A tryptophan on a target helix, about a turn along from a pair of arginines, was the most distinctive residue of this site. Glutamates lay nearby, and neighbouring strands offered a mixture of nonpolar and charged side chains. The target was a NUDIX domain-containing protein from the Terrabacteria group, and the binder was a helical minibinder of 86 residues.

Target sequence: MKETFAIPAVGAIIIKIVDGTEFILVQNRKKNNGDGMDGLLEIPAGKIREYENIFEALRREVWEETGLHLTSIKGEAESNFLDVEGNKTIMFSPYCVTQNLSGAYSIILSTFLCEAEGELLKQTNETENIRWVERDALKEIVDNSPESIFLMHVHALRKYLEQKN

Starting binder: QLFIEFESEEERELYKELVRLYWEAYLEYRDYRDSENYRDDEDLDDLYDELRQAYYEALQAPDFEERYRIFIEPYRAFEEEIRRLQ

The predicted pose of the binder on its target:
């Protein structure tokens, strides 16, 4: 029997402040793959490619899914790059790491807090309804209707939304 | 409530510009590697590695002048080489 492994992924909680009010970028899942998860609320996220620097992967996924470019990633400035005779590594500390323990496929998701600029895409092949949602409104959803959120994102969103501004 | 504090809006904008330049260089590099015109070029790969290292070093710099000084020469060297290859 062939061994299989968890798939690394990266995701972004992207925030902005408008007139003192915090907004968080969300979207609705549109995979059309029959996994029963279409329509759930999600944040921008995707798989890390082989040997892809995790911060480059995060910027790529956000740009492809939303049209935005990230202007800051919390923790990126504290990361360390090391090259010892061609053996390259990067150390990083995500805001939250979430692992599913059941379901259709195995994911280890590193979520980062981010800021971004640019103009939002209307939709893509895998996402729709890309929009900014007020912090308090999102907190109500996470607290009262977590089943409406793609499960891989609930822990990171709860962790963030429990913090006071 | 922002993740990075700056002494001025000018310094914030300059920081964002540096991040944007790095992001655009990444996109150019990826697009070239995926193109039909791709030629394996050890110099380009080395220059991109140097730019990436400079970027992370620049993020740790104490102020904008130092960040820019660390970043700009590797950036220009990479941009000259990738332009030459296209």
């Amino acid at each position: 029997m062939k061994e299989t492994f968890a798939i690394p992924a990266v995701g972004a909680i992207i925030i902005k402040i408008v007139d003192g009010t915090e907004f968080i970028l969300v979207q609705n899942r549109k995979k059309n793959n029959g996994d029963g998860m279409d329509g759930l609320l999600e944040i921008p996220a995707g798989k890390i490619r082989e040997y892809e620097n995790i911060f480059e992967a995060l910027r790529r996924e956000v740009w492809e899914e939303t049209g935005l470019h990230l202007t800051s990633i919390k923790g990126e400035a504290e990361s360390n790059f090391l090259d010892v005779e061609g053996n390259k590594t990067i150390m990083f500390s995500p805001y939250c790491v979430t692992q599913n323990l059941s379901g259709a496929y195995s994911i280890i998701l590193s979520t980062f807090l981010c800021e971004a600029e640019g103009e939002l895409l209307k939709q893509t092949n895998e996402t729709e309804n890309i929009r900014w949602v007020e912090r308090d409104a999102l907190k109500e959803i996470v607290d009262n209707s977590p089943e409406s959120i793609f499960l891989m994102h609930v822990h990171a969103l709860r962790k963030y939304l429990e913090q006071k501004n | 409530q922002l993740f990075i504090e700056f002494e001025s809006e000018e310094e914030r904008e300059l920081y964002k510009e540096l991040v944007r330049l790095y992001w655009e260089a990444y996109l150019e590099y990826r697009d070239y590697r995926d193109s039909e015109n791709y030629r394996d070029d050890e110099d380009l790969d080395d220059l991109y590695d140097e730019l990436r290292q400079a970027y992370y070093e620049a993020l740790q710099a104490p102020d904008f002048e130092e960040r820019y000084r660390i970043f700009i020469e590797p950036y220009r060297a990479f941009e000259e080489e990738i332009r030459r290859l296209q």

The binder's first helix lay against the target's E56, R59, R60, W63 and T71, its second covered F55, E76 and A77, and its N-terminal loop rested on the strands around E115. Nothing here was measured: both the structures and the effects on binding were computational predictions.

## Variant 1: position 19

The first edit was V to Q at position 19, where the binder's valine rested against the target's T71. This variant was predicted to bind far worse than the starting design, which remained the baseline. It could not be placed reliably on the target, so I can only infer that a longer, polar side chain fitted poorly where a compact nonpolar one had been.

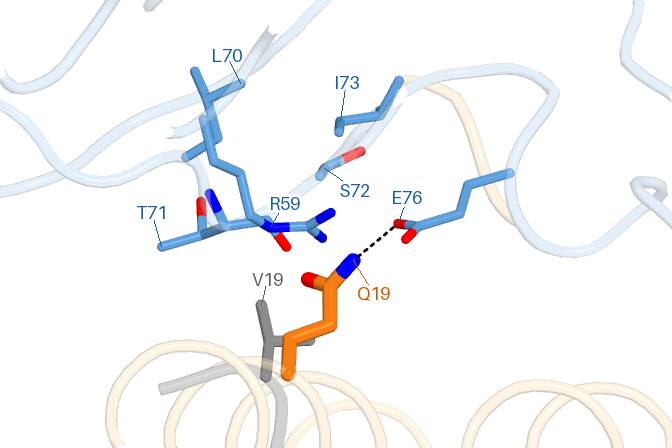
V to Q at position 19, with the old side chain in gray, the new in orange, and target residues including R59, L70 and T71 in blue. Throughout, dashed lines are the polar contacts of just the one model drawn; the text goes by what most predictions agree on, which may be fewer bonds.

## Variant 2: position 23

The binder's W23 lay against the target's R59, R60 and W63, and the edit was W to F at position 23. The change was computed to be favorable and became the baseline. Phenylalanine kept the same partners, which suggested that the smaller ring sat more comfortably between the target's tryptophan and the aliphatic stems of its arginines. Elsewhere, the binder's Q60 gained a hydrogen bond to the target backbone at A77, while its F3 lost touch with I15.

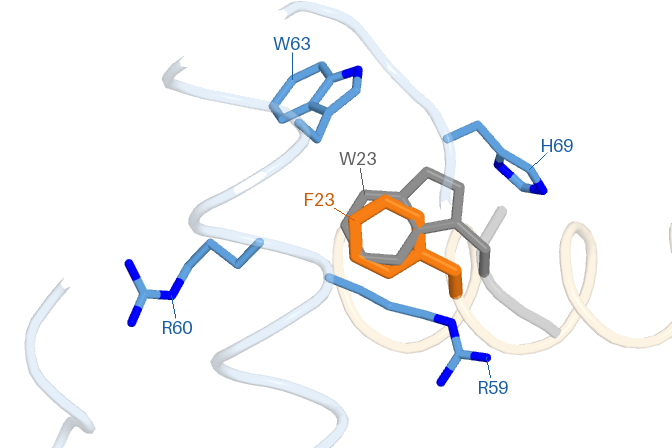
W to F at position 23, beside the target's R59, R60, W63 and H69.

## Variant 3: positions 2, 34 and 59

Three edits came together: L to I at position 2, D to Y at position 34 and L to R at position 59. L2 had nestled against the target's I15, I17 and E115, D34 had formed a salt bridge with its R49, and L59 had covered its E76 and A77. Predicted binding was much worse, and the edits were dropped. No trustworthy complex emerged. Putting a charged arginine in place of a packed leucine was a plausible cause, but either other edit could have contributed.

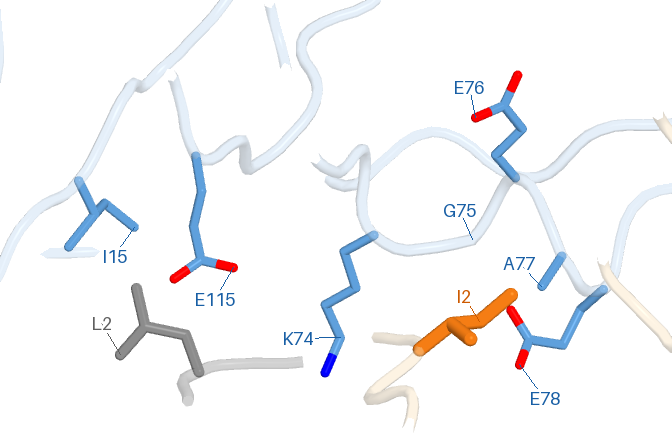
L to I at position 2, laid onto the earlier design's pose, with target residues including I15, K74 and E115.

## Variant 4: positions 16, 23 and 48

Next were K to R at position 16, F to W at position 23 and Y to F at position 48. K16 had touched the target's T71 and paired with its E117, F23 had occupied the patch beside W63, and Y48 had hydrogen-bonded to the target's E56. The combination was computed to be strongly unfavorable, so the baseline stood.

The new R16 switched its salt bridge to the target's E115. W23 left the target's W63 and hydrogen-bonded to H69, while F48, lacking a hydroxyl, only grazed E56. New salt bridges from the binder's R20 and R52 apparently did not compensate, though no single edit could be blamed.

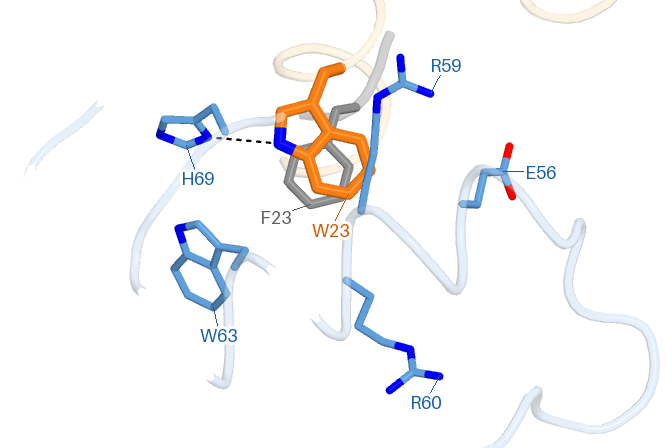
F to W at position 23, with the target's E56, R59, R60, W63 and H69.

## Variant 5: positions 23, 56 and 59

This variant combined F to A at position 23, Y to T at position 56 and L to A at position 59. F23 had leaned on the target's R59, R60 and W63. Y56 had packed against the target's F55, E76 and I90 and hydrogen-bonded to E76, with L59 alongside on E76 and A77. It was predicted to bind far worse and was set aside. There was no dependable pose to inspect, but shrinking three interface side chains at once probably removed too much buried surface.

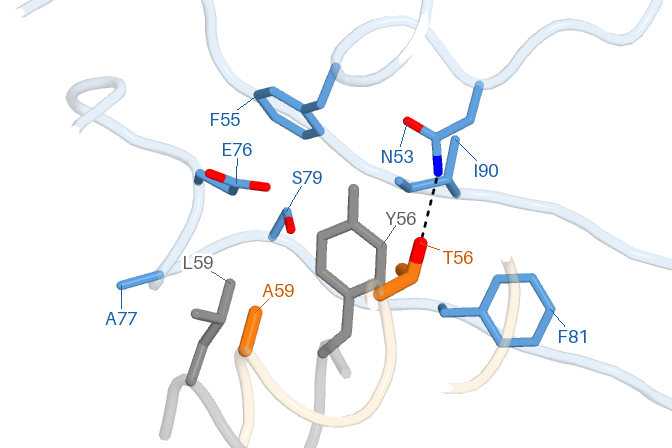
Y to T at position 56 and L to A at position 59, near the target's F55, E76, A77 and I90.

## Variant 6: positions 34, 48 and 60

Here the edits were D to S at position 34, Y to H at position 48 and Q to L at position 60. The old residues had made, respectively, a salt bridge to the target's R49, a hydrogen bond to its E56, and hydrogen bonds to its backbone at A77 and S79. The computed effect was highly unfavorable, and none was kept. S34 and H48 found no lasting partner, and L60 merely brushed the target's A77. The loss of these polar links was the likely reason, although their separate shares were unknown.

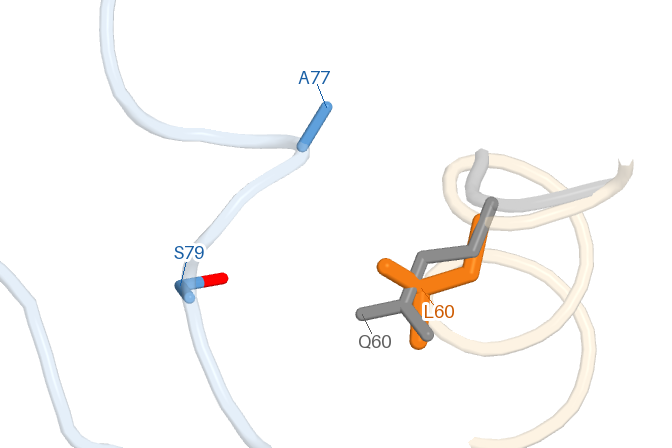
Q to L at position 60, next to the target's A77 and S79.

## Variant 7: positions 1, 27 and 60

Q to N at position 1 came with L to M at position 27 and Q to K at position 60. Q1 had only skimmed the target's E115, L27 had no consistent contact, and Q60 had hydrogen-bonded to the target backbone at A77 and S79. The variant was predicted to bind better, and all three edits entered the baseline.

N1 now hydrogen-bonded to the target's E115, M27 reached its W63, and K60 preserved the backbone hydrogen bonds. Methionine's flexible, sulfur-containing chain packs well on aromatic rings, and lysine, like glutamine, can donate to backbone carbonyls. Any of the three might have supplied the gain.

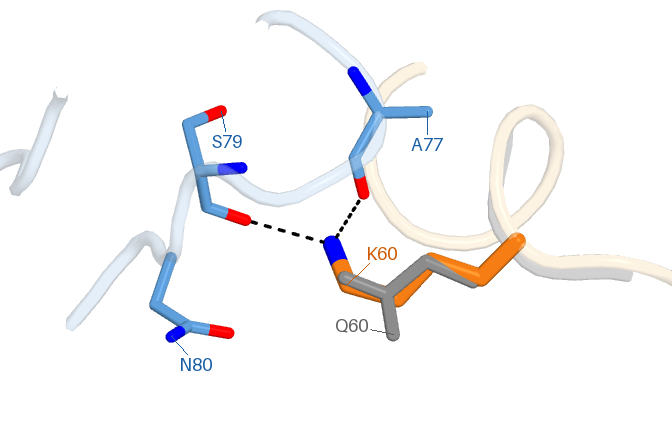
Q to K at position 60, with the target's A77, S79 and N80.

## Variant 8: position 7

E to K at position 7 reversed the charge of a binder loop residue that had no regular partner on the target. Predicted binding was essentially unchanged, and the baseline kept its glutamate. The lysine found no partner either, presumably because it lay too far from the interface.

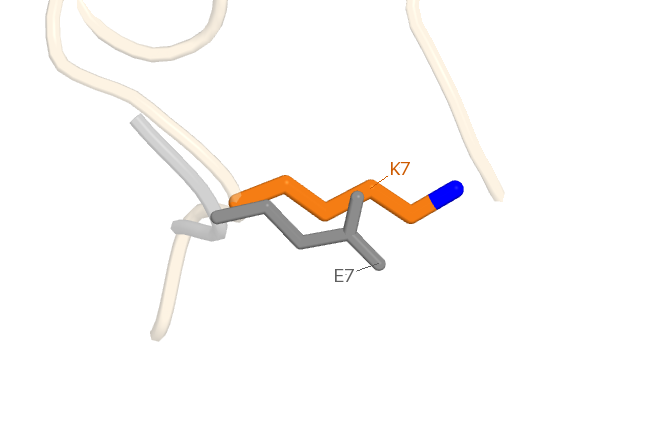
E to K at position 7, with no target residue close enough to be drawn.

## Variant 9: position 49

In the second helix, D to S at position 49 replaced an aspartate that both packed against the target's K88 and formed a salt bridge with it. This edit was computed to be favorable and was carried forward. S49 still touched K88, without the charge pairing, and the binder's R52 gained a salt bridge to the target's E56. Perhaps a small neutral residue was easier to accommodate near the target's acidic D83, but the contacts alone did not settle the reason.

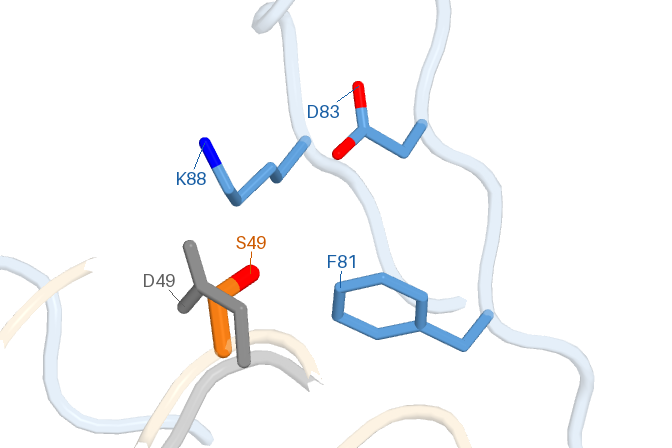
D to S at position 49, beside the target's F81, D83 and K88.

## Variant 10: positions 15, 52 and 82

The edits were Y to H at position 15, R to E at position 52 and I to L at position 82. Y15 had lightly touched the target's T71, R52 had paired with its E56 and rested on its F81, and I82 had made no persistent contact. Together they were computed to be about neutral and were not adopted.

H15 hydrogen-bonded to the target backbone at T71, and L82 stayed unengaged. The binder's E52 remained on the target's F81 and hydrogen-bonded to N53, but sat near the like charge of E56. Elsewhere, hydrogen bonds appeared and the binder's D34 lost its salt bridge, so gains and losses may have cancelled.

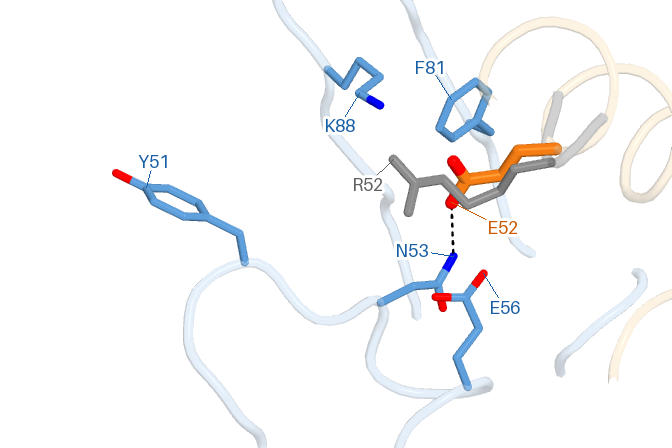
R to E at position 52, among the target's N53, E56, F81 and K88.

## Variant 11: position 52

R to E at position 52 was then made alone, again replacing the arginine that contacted the target's E56 and F81. The variant was predicted to bind about as well as the baseline, which retained R52. The glutamate kept the contact with the target's F81, hydrogen-bonded to its N53 and formed a salt bridge with its K88. With both an acid and a base within reach, this position seemed able to use either charge.

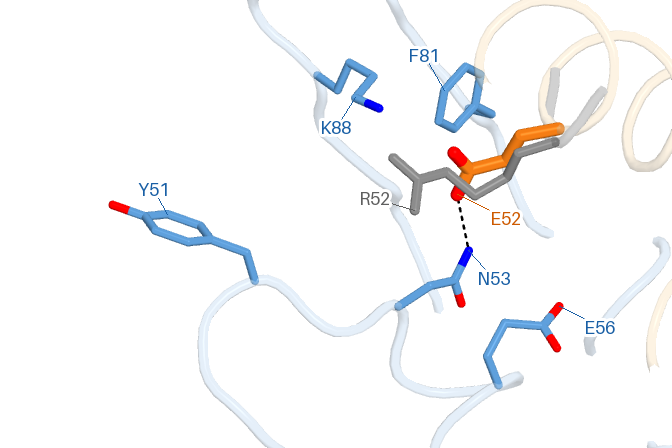
R to E at position 52, with the target's Y51, N53, E56, F81 and K88.

## Variant 12: position 22

Y to H at position 22 replaced a tyrosine that hydrogen-bonded to the target's E56. It made little difference to computed binding, and the baseline was unchanged. H22 had no stable contact, while the binder's Y56 gained a hydrogen bond to the target's N53. The lost bond may have been dispensable because the binder's Y48 and R52 also engaged E56.

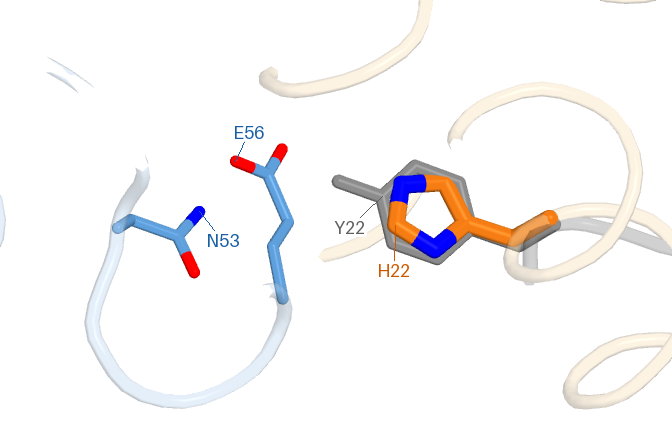
Y to H at position 22, near the target's N53 and E56.

## Variant 13: position 23

F to W at position 23 was now made on its own, at a phenylalanine that touched the target's R59, R60, W63 and H69. The result was predicted to bind far worse, and F23 stayed. Tryptophan reached those same residues, but the binder's Y26 lost its packing on the target's E52, and K60 lost its hydrogen bond to the target backbone at A77. My reading was that the larger ring shifted how the binder sat, consistent with variant 2.

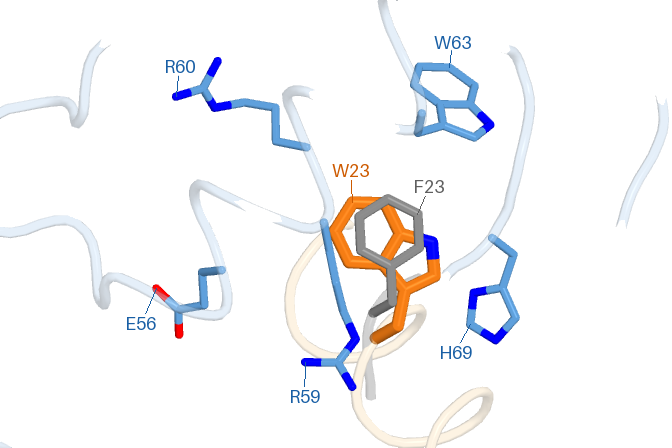
F to W at position 23, against the target's R59, R60, W63 and H69.

## Variant 14: positions 16, 19 and 53

This variant joined K to S at position 16, V to R at position 19 and Q to T at position 53. K16 had contacted the target's T71 and paired with E117, V19 had made glancing contact with its R59, L70 and T71, and Q53 had lain on its F81. The set was computed to be very unfavorable and was discarded.

The binder adopted a different pose, with S16 and T53 disengaged. R19 packed against the target's W63 and L121 and hydrogen-bonded to the W63 backbone. As in variant 1, a long polar residue at position 19 may not have fitted the original arrangement, though here the other edits clouded that inference.

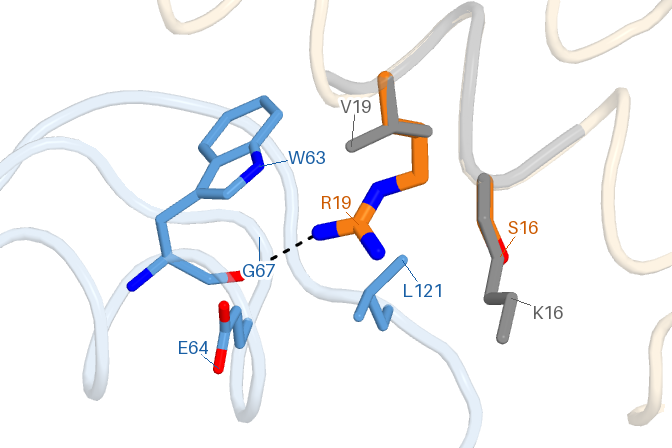
V to R at position 19 and K to S at position 16, with the old binder laid onto the new pose near the target's W63, E64, G67 and L121.

## Variant 15: position 31

D to E at position 31 lengthened an acidic side chain in the first helix that had no sustained contact with the target. The prediction was for much the same binding, and the edit was not retained. The glutamate also remained unengaged, which probably explained the indifference.

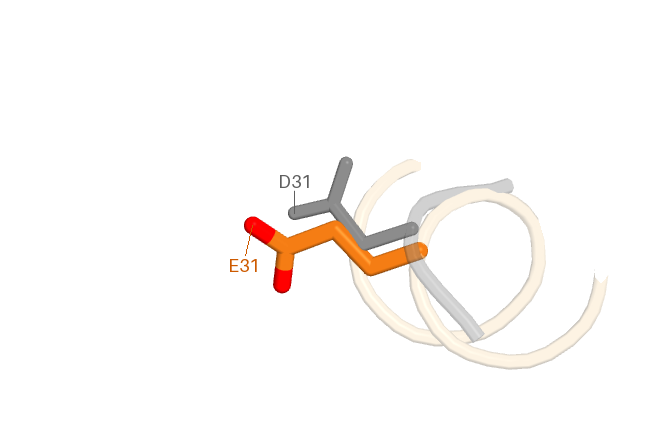
D to E at position 31, with no target residue near enough to be drawn.

## The final design and what the target favored

The best design was variant 9, which had a confidently modelled interface and was predicted to bind far better than the start. It carried Q to N at position 1, W to F at position 23, L to M at position 27, D to S at position 49 and Q to K at position 60.

Final binder: NLFIEFESEEERELYKELVRLYFEAYMEYRDYRDSENYRDDEDLDDLYSELRQAYYEALKAPDFEERYRIFIEPYRAFEEEIRRLQ

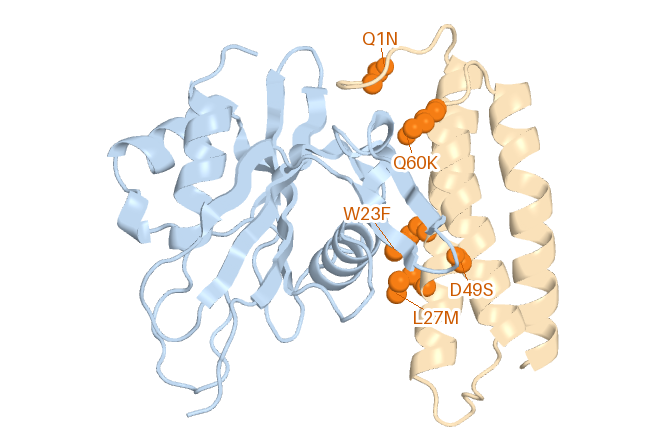
The whole final complex, with the target in pale blue, the binder in pale orange and the side chains that differ from the start as orange spheres.

The clearest preferences came from single edits. The predictions favored phenylalanine over tryptophan at binder position 23, against the target's R59, R60, W63 and H69. They also favored compact valine at position 19, and serine over aspartate at position 49, despite the loss of a salt bridge.

Grouped edits gave less certain support for the rest. For packing, the predictions favored an aromatic Y56 and an aliphatic L59 around the target's E76, and a flexible M27 on its W63. For polar contacts, they favored a donor at position 60 for the target backbone at A77 and S79, the Y48 hydroxyl for its E56, and the charges of K16 and D34 for its E117 and R49. Binder positions 7, 22, 31 and 52 tolerated the substitutions tried. The predictions argued against a larger ring at position 23, long polar residues at position 19, and stripping away several packing or polar contacts at once.